# Tuning a minibinder against a universal stress protein

The target is a universal stress protein from Negativicutes.

Target sequence: MTKNILVPVDGSKNSEDAIQKAIELAQACNAKLSFLYVANINQLAINACLTEAILESVTKAGDVILDRAMEAVPEGVEKEAFSETGSPAVVILDFLEEHDVDLVVMGSRGLGVMKGVLLGSVSQYVVEQAKCPVLVVK

Starting binder sequence: MEELLNRYRPYFIIEADDYYVDLRAPLKGGNYFHLIPASYSEDEIEKLLEEARVIAEIIRWILARNNQ

Backbone model:
């Protein structure tokens, strides 16, 4: 029986669609929703020198994304928000090792992935490496 | 092992080798994936297959409802 659903979030439309499907599934299964935002420091370092202002901006964006996801959850569904920094795929897999997650529900693509690409690199890596089931929402 | 997997083939696309049992369900609006180590006992694999069947049926119900 599914008891804890992990939902990685990044503010993209695919992520928002995944949130809605995860909420429906949590209601059907009486499962907890765990939302995870990952500040992708590696991408920021590649594109620009990391400054305190840029890091603060990314952190504040993550707080908004998580607040929106938490507010979407109807009354009676257990929920928790997590915020981490690092490589999204690695952080997600580490989360799975450190928590009792029974299902990952995630979007097929994230921010910056071009239209027409079937799976982004994060979702593909999670599908290939996770030891629990993964639902990839289109 | 093959008799066990054949019981679940109506629910999943299953490919197995010496290392993994690879479960996939293409669903309308999404895809379900589970990679199970083949080193698990048959009892453990059967338990995981049955859990996957139940979850996949719930997901199919949710996806079908949203398309009505």
């Amino acid at each position: 029986m599914t008891k804890n659903i992990l939902v990685p979030v990044d503010g993209s439309k695919n992520s928002e669609d995944a949130i809605q499907k995860a909420i429906e599934l949590a209601q059907a299964c009486n499962a907890k929703l765990s939302f995870l935002y990952v500040a992708n420091i590696n991408q920021l370092a590649i594109n620009a020198c990391l400054t305190e202002a840029i890091l603060e901006s990314v952190t504040k964006a993550g707080d908004v994304i998580l607040d929106r996801a938490m507010e979407a959850v109807p009354e009676g569904v257990e929920k928790e928000a997590f915020s981490e920094t690092g490589s999204p795929a690695v952080v997600i897999l580490d989360f799975l090792e450190e928590h009792d997650v029974d299902l990952v529900v995630m979007g097929s693509r994230g921010l910056g992935v071009m239209k027409g690409v079937l799976l982004g690199s994060v979702s593909q890596y999670v599908v290939e490496q996770a030891k629990c089931p993964v639902l990839v929402v289109k | 092992m093959e008799e066990l997997l054949n019981r679940y083939r109506p629910y999943f696309i299953i490919e197995a080798d010496d290392y993994y049992v690879d479960l996939r369900a293409p669903l309308k609006g999404g895809n379900y994936f589970h990679l199970i180590p083949a080193s698990y006992s048959e009892d453990e694999i059967e338990k995981l297959l049955e859990e996957a069947r139940v979850i996949a049926e719930i997901i199919r119900w949710i996806l079908a409802r949203n398309n009505q």

All structures and binding outcomes here are computational predictions, and none has been measured.

## The binder's third strand and second helix

Binder F33 rests against target V127 and V136 and shares a backbone hydrogen bond with V134. Does F33W make a better, worse or equivalent binder?

Prediction: Worse, so the starting design remains the incumbent, the best so far. No reliable pose emerges, perhaps because tryptophan's double ring is too bulky for this hydrophobic site.

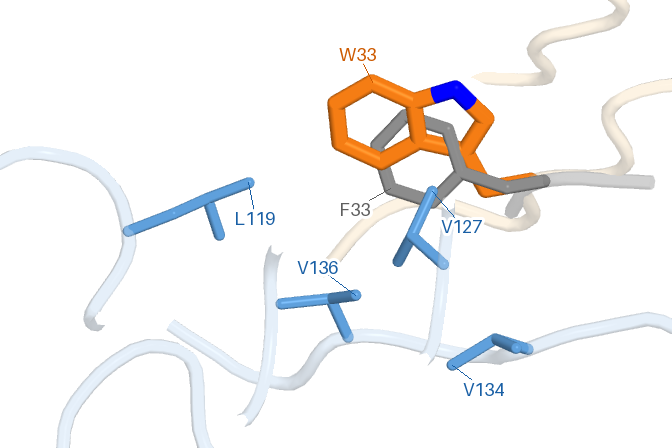
F33W near target L119, V127, V134 and V136, with the old side chain gray, the new one orange and target residues blue. The close-ups each come from a single predicted structure, whose polar contacts are dashed; some don't hold up in repeat predictions, and the text doesn't count them.

On the helix, binder R65 forms a salt bridge with target E24. Is the R65P variant a poorer binder than the incumbent?

Prediction: No, about equivalent, and the incumbent stays. Proline makes no lasting contact, suggesting that the bridge contributes little. Its tendency to break helices may matter less so near the chain's end.

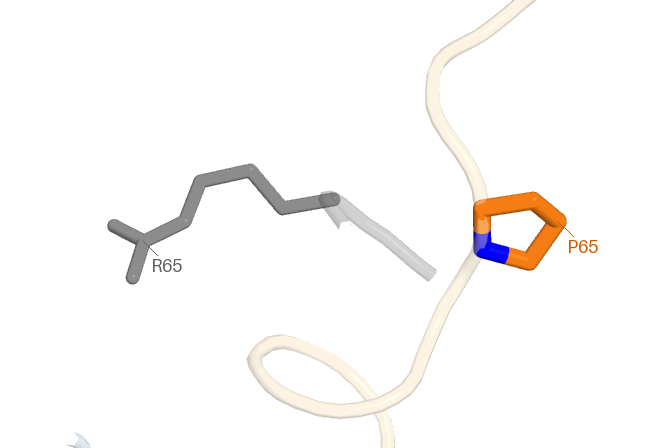
R65P, with the old binder overlaid on the new pose and no target residue close enough to draw.

Binder I59, also on the helix, sits against target L25 and L135. What's the binding verdict on I59Q?

Prediction: Unfavorable, with far weaker binding, so I59 stays. The complex cannot be modelled confidently. A polar amide is probably a poor partner for two leucines that offer it no side-chain hydrogen bonds.

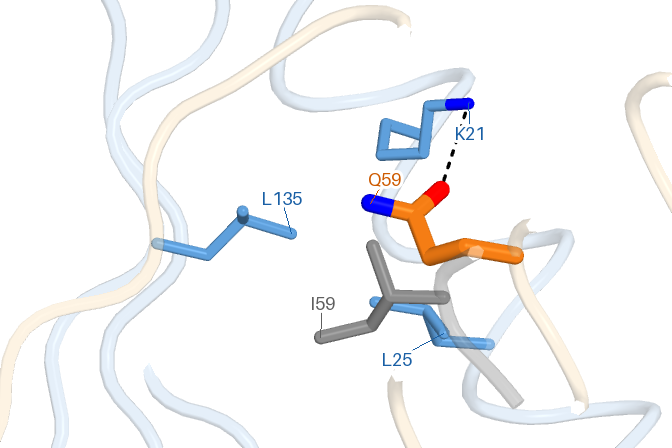
I59Q beside target K21, L25 and L135.

Binder loop residue G29 hydrogen-bonds to target K138, backbone to backbone. On the strand, binder H34 touches target C132 and P133 and hydrogen-bonds to the K131 backbone. Does G29Q+H34F weaken or strengthen the grip?

Prediction: It weakens it, and both substitutions are dropped. There is no dependable pose. Losing glycine's flexibility or histidine's hydrogen bond could be responsible, but the pair cannot separate these effects.

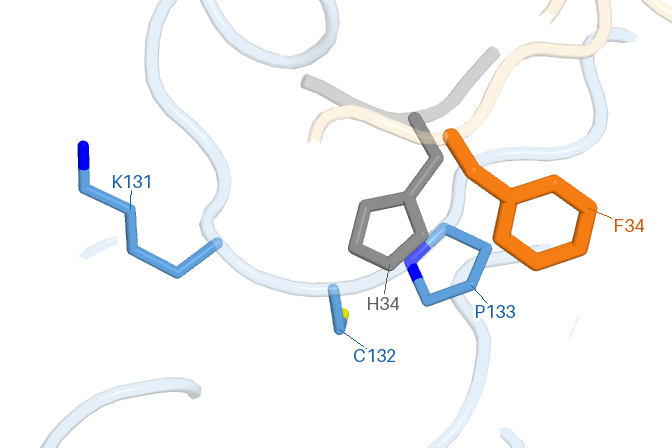
H34F overlaid on the earlier pose, near target K131, C132 and P133.

Binder Y32, on the strand, leans on target P133. Is Y32L better, worse or equivalent?

Prediction: Better, and it becomes the incumbent. L32 packs against target L135, where a branched hydrocarbon may fit more snugly than tyrosine. Binder L35 now meets target E128 and binder I55 meets target L103, although binder H34 loses its hydrogen bond.

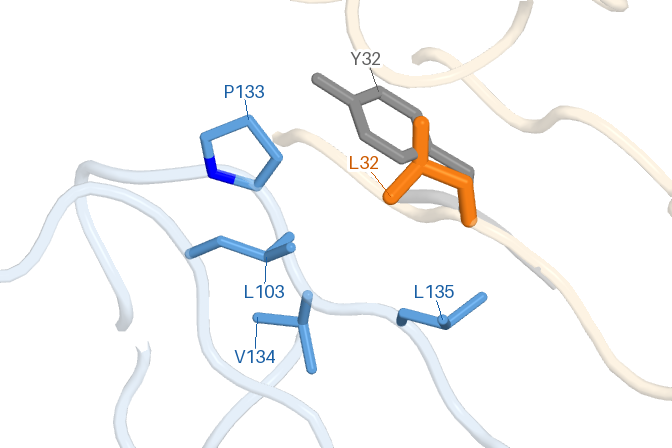
Y32L among target L103, P133, V134 and L135.

Binder F33 still touches target V127 and V136. Does the F33M variant bind more poorly than the new incumbent?

Prediction: No, about equally, and F33 stays. Methionine keeps the contact with target V127 and the backbone bond to V134, but loses V136. Its flexible, nonpolar chain may adapt well enough to compensate.

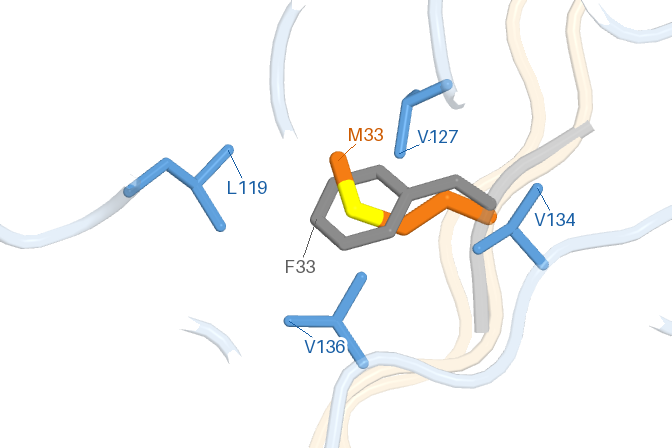
F33M with target L119, V127, V134 and V136.

Binder H34 lies against target C132 and P133. What's the verdict on H34I?

Prediction: Unfavorable, with weaker binding, so H34 stays. Isoleucine touches only target P133. Binder L35, I55 and I58 lose their respective contacts with target E128, L103 and C29, while binder L63 gains target K21. Histidine may therefore help seat both strand and helix.

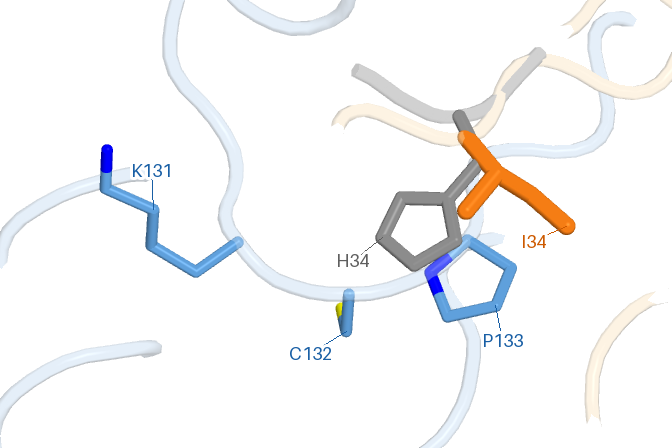
H34I next to target K131, C132 and P133.

Further along the strand, binder L35 contacts target E128. Would L35R loosen or tighten the binder's hold?

Prediction: It tightens it greatly, and the variant becomes the incumbent. R35 also packs against target E128. A positive side chain plausibly suits this acidic neighbor better than leucine does, though no salt bridge is modelled.

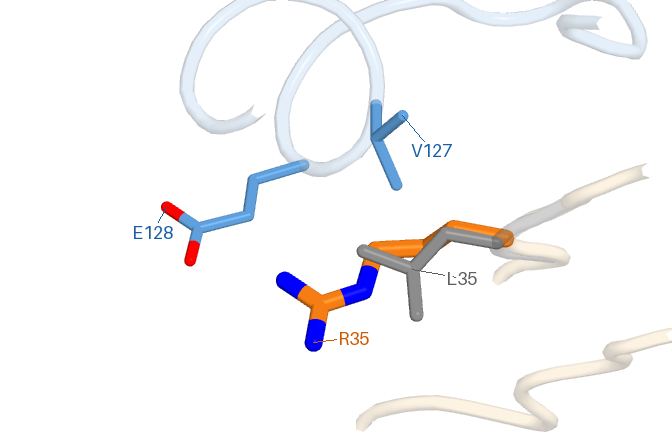
L35R beside target V127 and E128.

Binder F33 retains its contacts with target V127 and V136. How does F33L rate: better, worse or equivalent?

Prediction: Far worse, and it is discarded. No convincing pose is found. Hydrophobicity alone seems insufficient: leucine may lack the reach of phenylalanine or methionine, while tryptophan may be too large.

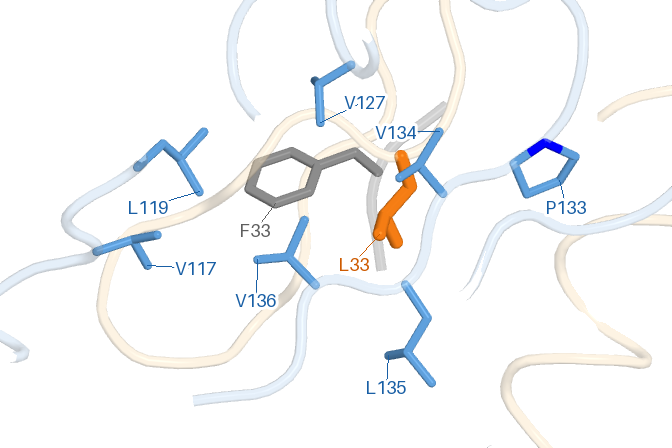
F33L overlaid on the earlier pose, with target residues including L119, V127, V134 and V136.

## The binder's loop and the length of the helix

Neither binder K28, in the loop, nor A52, on the helix, has a steady partner on the target. What's the binding verdict on K28E+A52F?

Prediction: Favorable, with stronger binding, and both are carried forward. F52 grazes target P133, E28 makes no stable contact, and binder H34 regains its bond to the target K131 backbone. Added nonpolar surface or the charge reversal might help, but neither is tested alone.

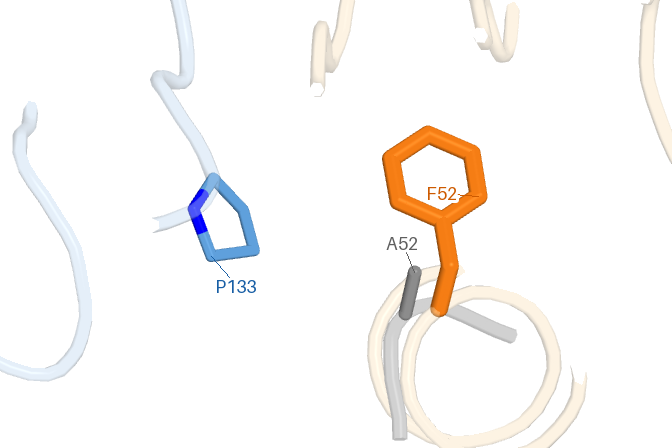
A52F near target P133.

Binder G29 bonds to the backbone of target K138, while binder F52 brushes target P133. Does G29L+F52M weaken or strengthen the grip?

Prediction: It weakens it sharply, and the incumbent stands. The pose is uncertain. Both variants that replace G29 fare badly, hinting that the loop needs glycine, but each carries a second substitution.

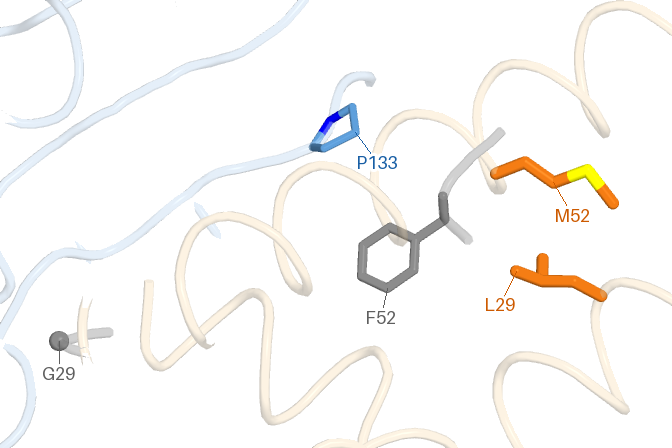
G29L+F52M overlaid on the earlier pose, with target P133.

Binder F33 packs against target V127 and V136, and binder N66, at the helix's end, hydrogen-bonds to target E24. Is F33L+N66E better, worse or equivalent?

Prediction: Far worse, and neither is kept. The binder shifts: L33 has no steady contact, H34 loses its hydrogen bond, and E66 forms a salt bridge with target K60. F33L was damaging alone and could explain the loss, leaving the effect of N66E unclear.

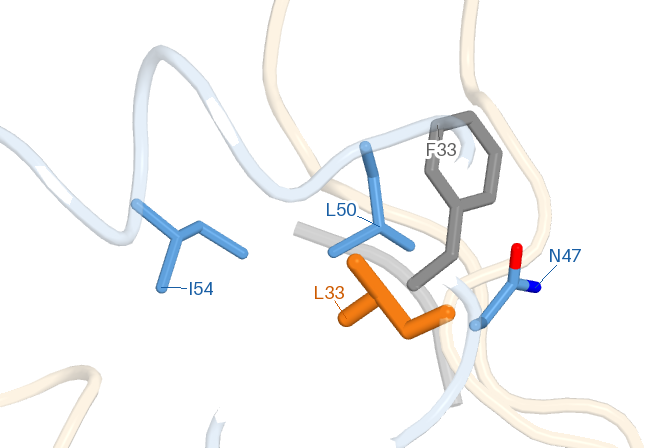
F33L near target N47, L50 and I54, with the old binder overlaid on the new pose.

Binder D43, early in the helix, makes no consistent target contact. Is the D43A variant a poorer binder than the incumbent?

Prediction: No, an equivalent one, and D43 stays. Alanine finds no partner either, as expected for a position away from the interface.

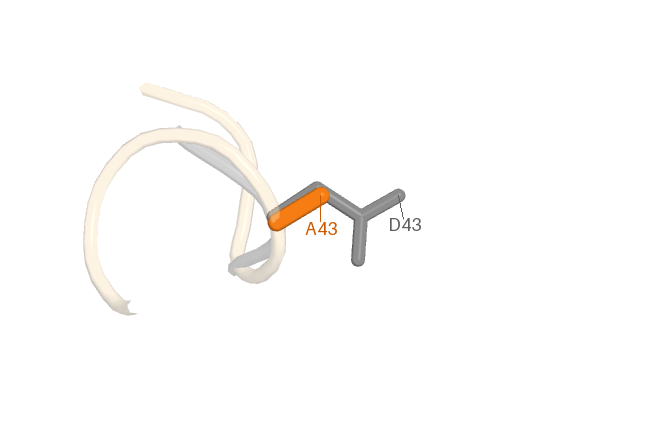
D43A, with no target residue close enough to draw.

Binder L63, late in the helix, rests on target K21. What's the verdict on L63E?

Prediction: Favorable, with stronger binding, giving a new incumbent. E63 has no persistent contact, but binder I59 picks up target L135 while binder L32 loses a contact with target P133. The contacts give no clear explanation; longer-range attraction to target K21 is one possibility.

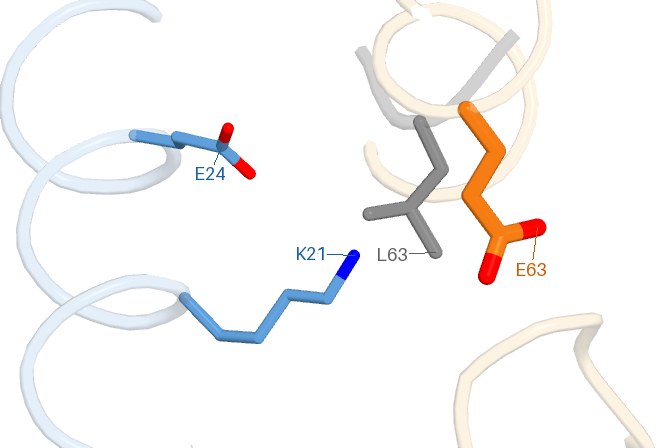
L63E near target K21 and E24.

## The binder's second and third strands

Binder L27, on the second strand, only skims target L135. Would L27F loosen or tighten the hold?

Prediction: Neither, it is essentially unchanged, and L27 stays. Phenylalanine packs more fully against target L135, but may add little because binder L32 and I59 already cover that residue.

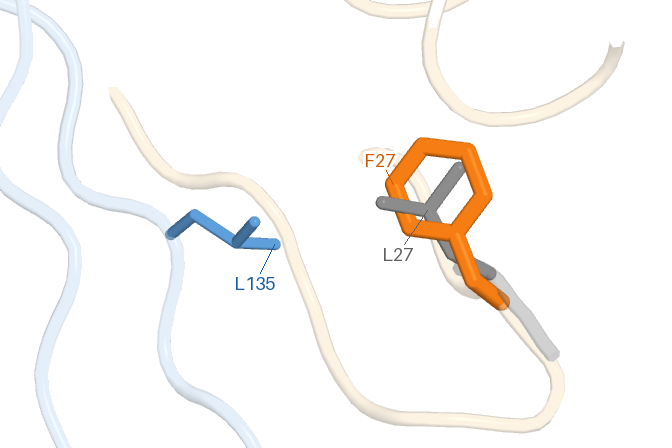
L27F beside target L135.

Binder N31, on the third strand, shares a backbone hydrogen bond with target V136. Does N31E make a better, worse or equivalent binder?

Prediction: Equivalent, so N31 remains. Glutamate preserves the bond, which uses only main-chain atoms and probably depends little on the side chain.

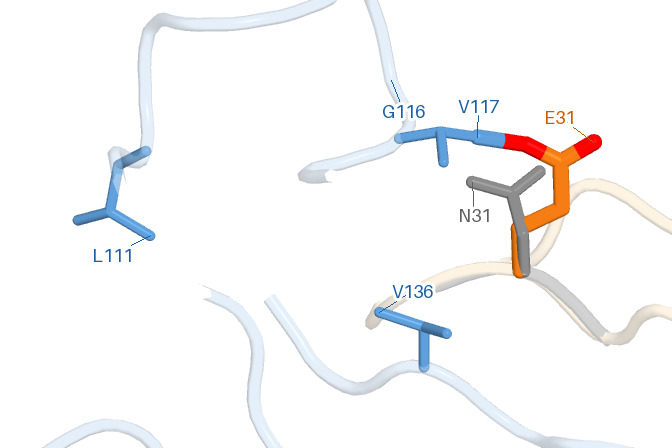
N31E with target L111, G116, V117 and V136.

Binder L32 packs against target L135, and binder R35 now lightly touches target V127, E128 and A130. Does L32Q+R35E bind more poorly than the incumbent?

Prediction: Yes, far more poorly, and it is dropped. No trustworthy pose results. Glutamine may spoil the hydrophobic contact and glutamate may repel target E128, but their shares of the loss are unknown.

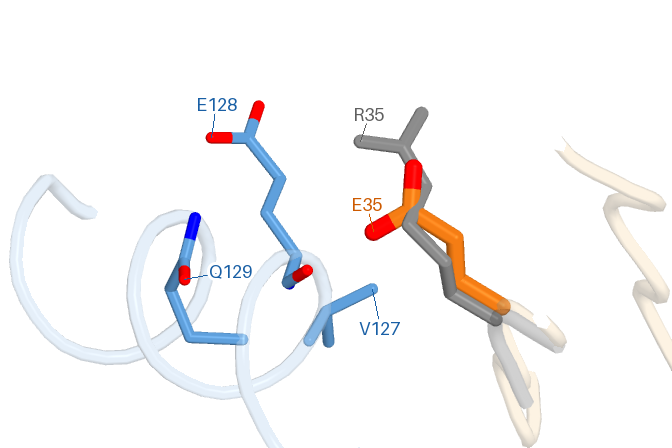
R35E overlaid on the earlier pose, near target V127, E128 and Q129.

Binder E28 now has a backbone hydrogen bond with target K138, and binder N31 has one with target V136. What's the binding verdict on E28K+N31Y?

Prediction: Indifferent, with no real change, so the incumbent stays. K28 only grazes target K138, Y31 keeps its backbone bond, and binder F33 gains target L119. Both positions appear tolerant, although opposing effects could cancel.

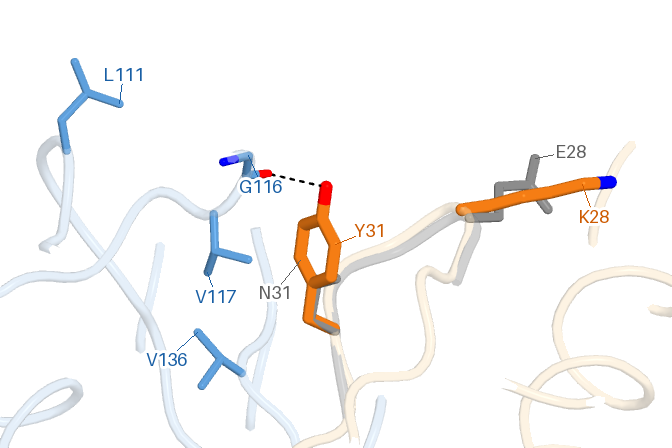
E28K+N31Y, with target L111, G116, V117 and V136.

## The whole interface

The best design is Y32L+L35R+K28E+A52F+L63E. It is predicted to bind far better than the start, with a confidently modelled interface.

Final sequence: MEELLNRYRPYFIIEADDYYVDLRAPLEGGNLFHRIPASYSEDEIEKLLEEFRVIAEIIRWIEARNNQ

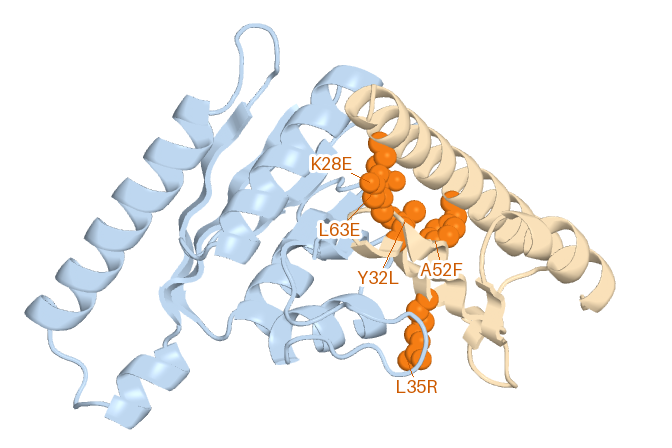
The final complex, with the target pale blue, the binder pale orange and side chains that differ from the start as orange spheres.

The predictions favor a binder whose backbone pairs with target V134, V136 and K138, here through binder F33, N31 and G29. Along that binder strand, they prefer leucine to tyrosine at 32, phenylalanine or methionine at 33, histidine at 34, and positively charged arginine at 35, beside target E128. Binder position 31 accepts quite different side chains.

On the helix, the favored design presents a hydrophobic face: binder F52 meets target P133, while binder I58, I59 and I62 cover target C29, L25 and L135. Of the isoleucines, only I59 is tested. Binder N66 hydrogen-bonds to target E24, and glutamate is preferred to leucine at binder position 63, near target K21.

The predictions argue against giving the binder tryptophan or leucine at 33, isoleucine at 34, or glutamine at 59. Less certainly, because the evidence comes from paired substitutions, they also discourage replacing G29, making position 32 polar, or placing a negative charge at 35.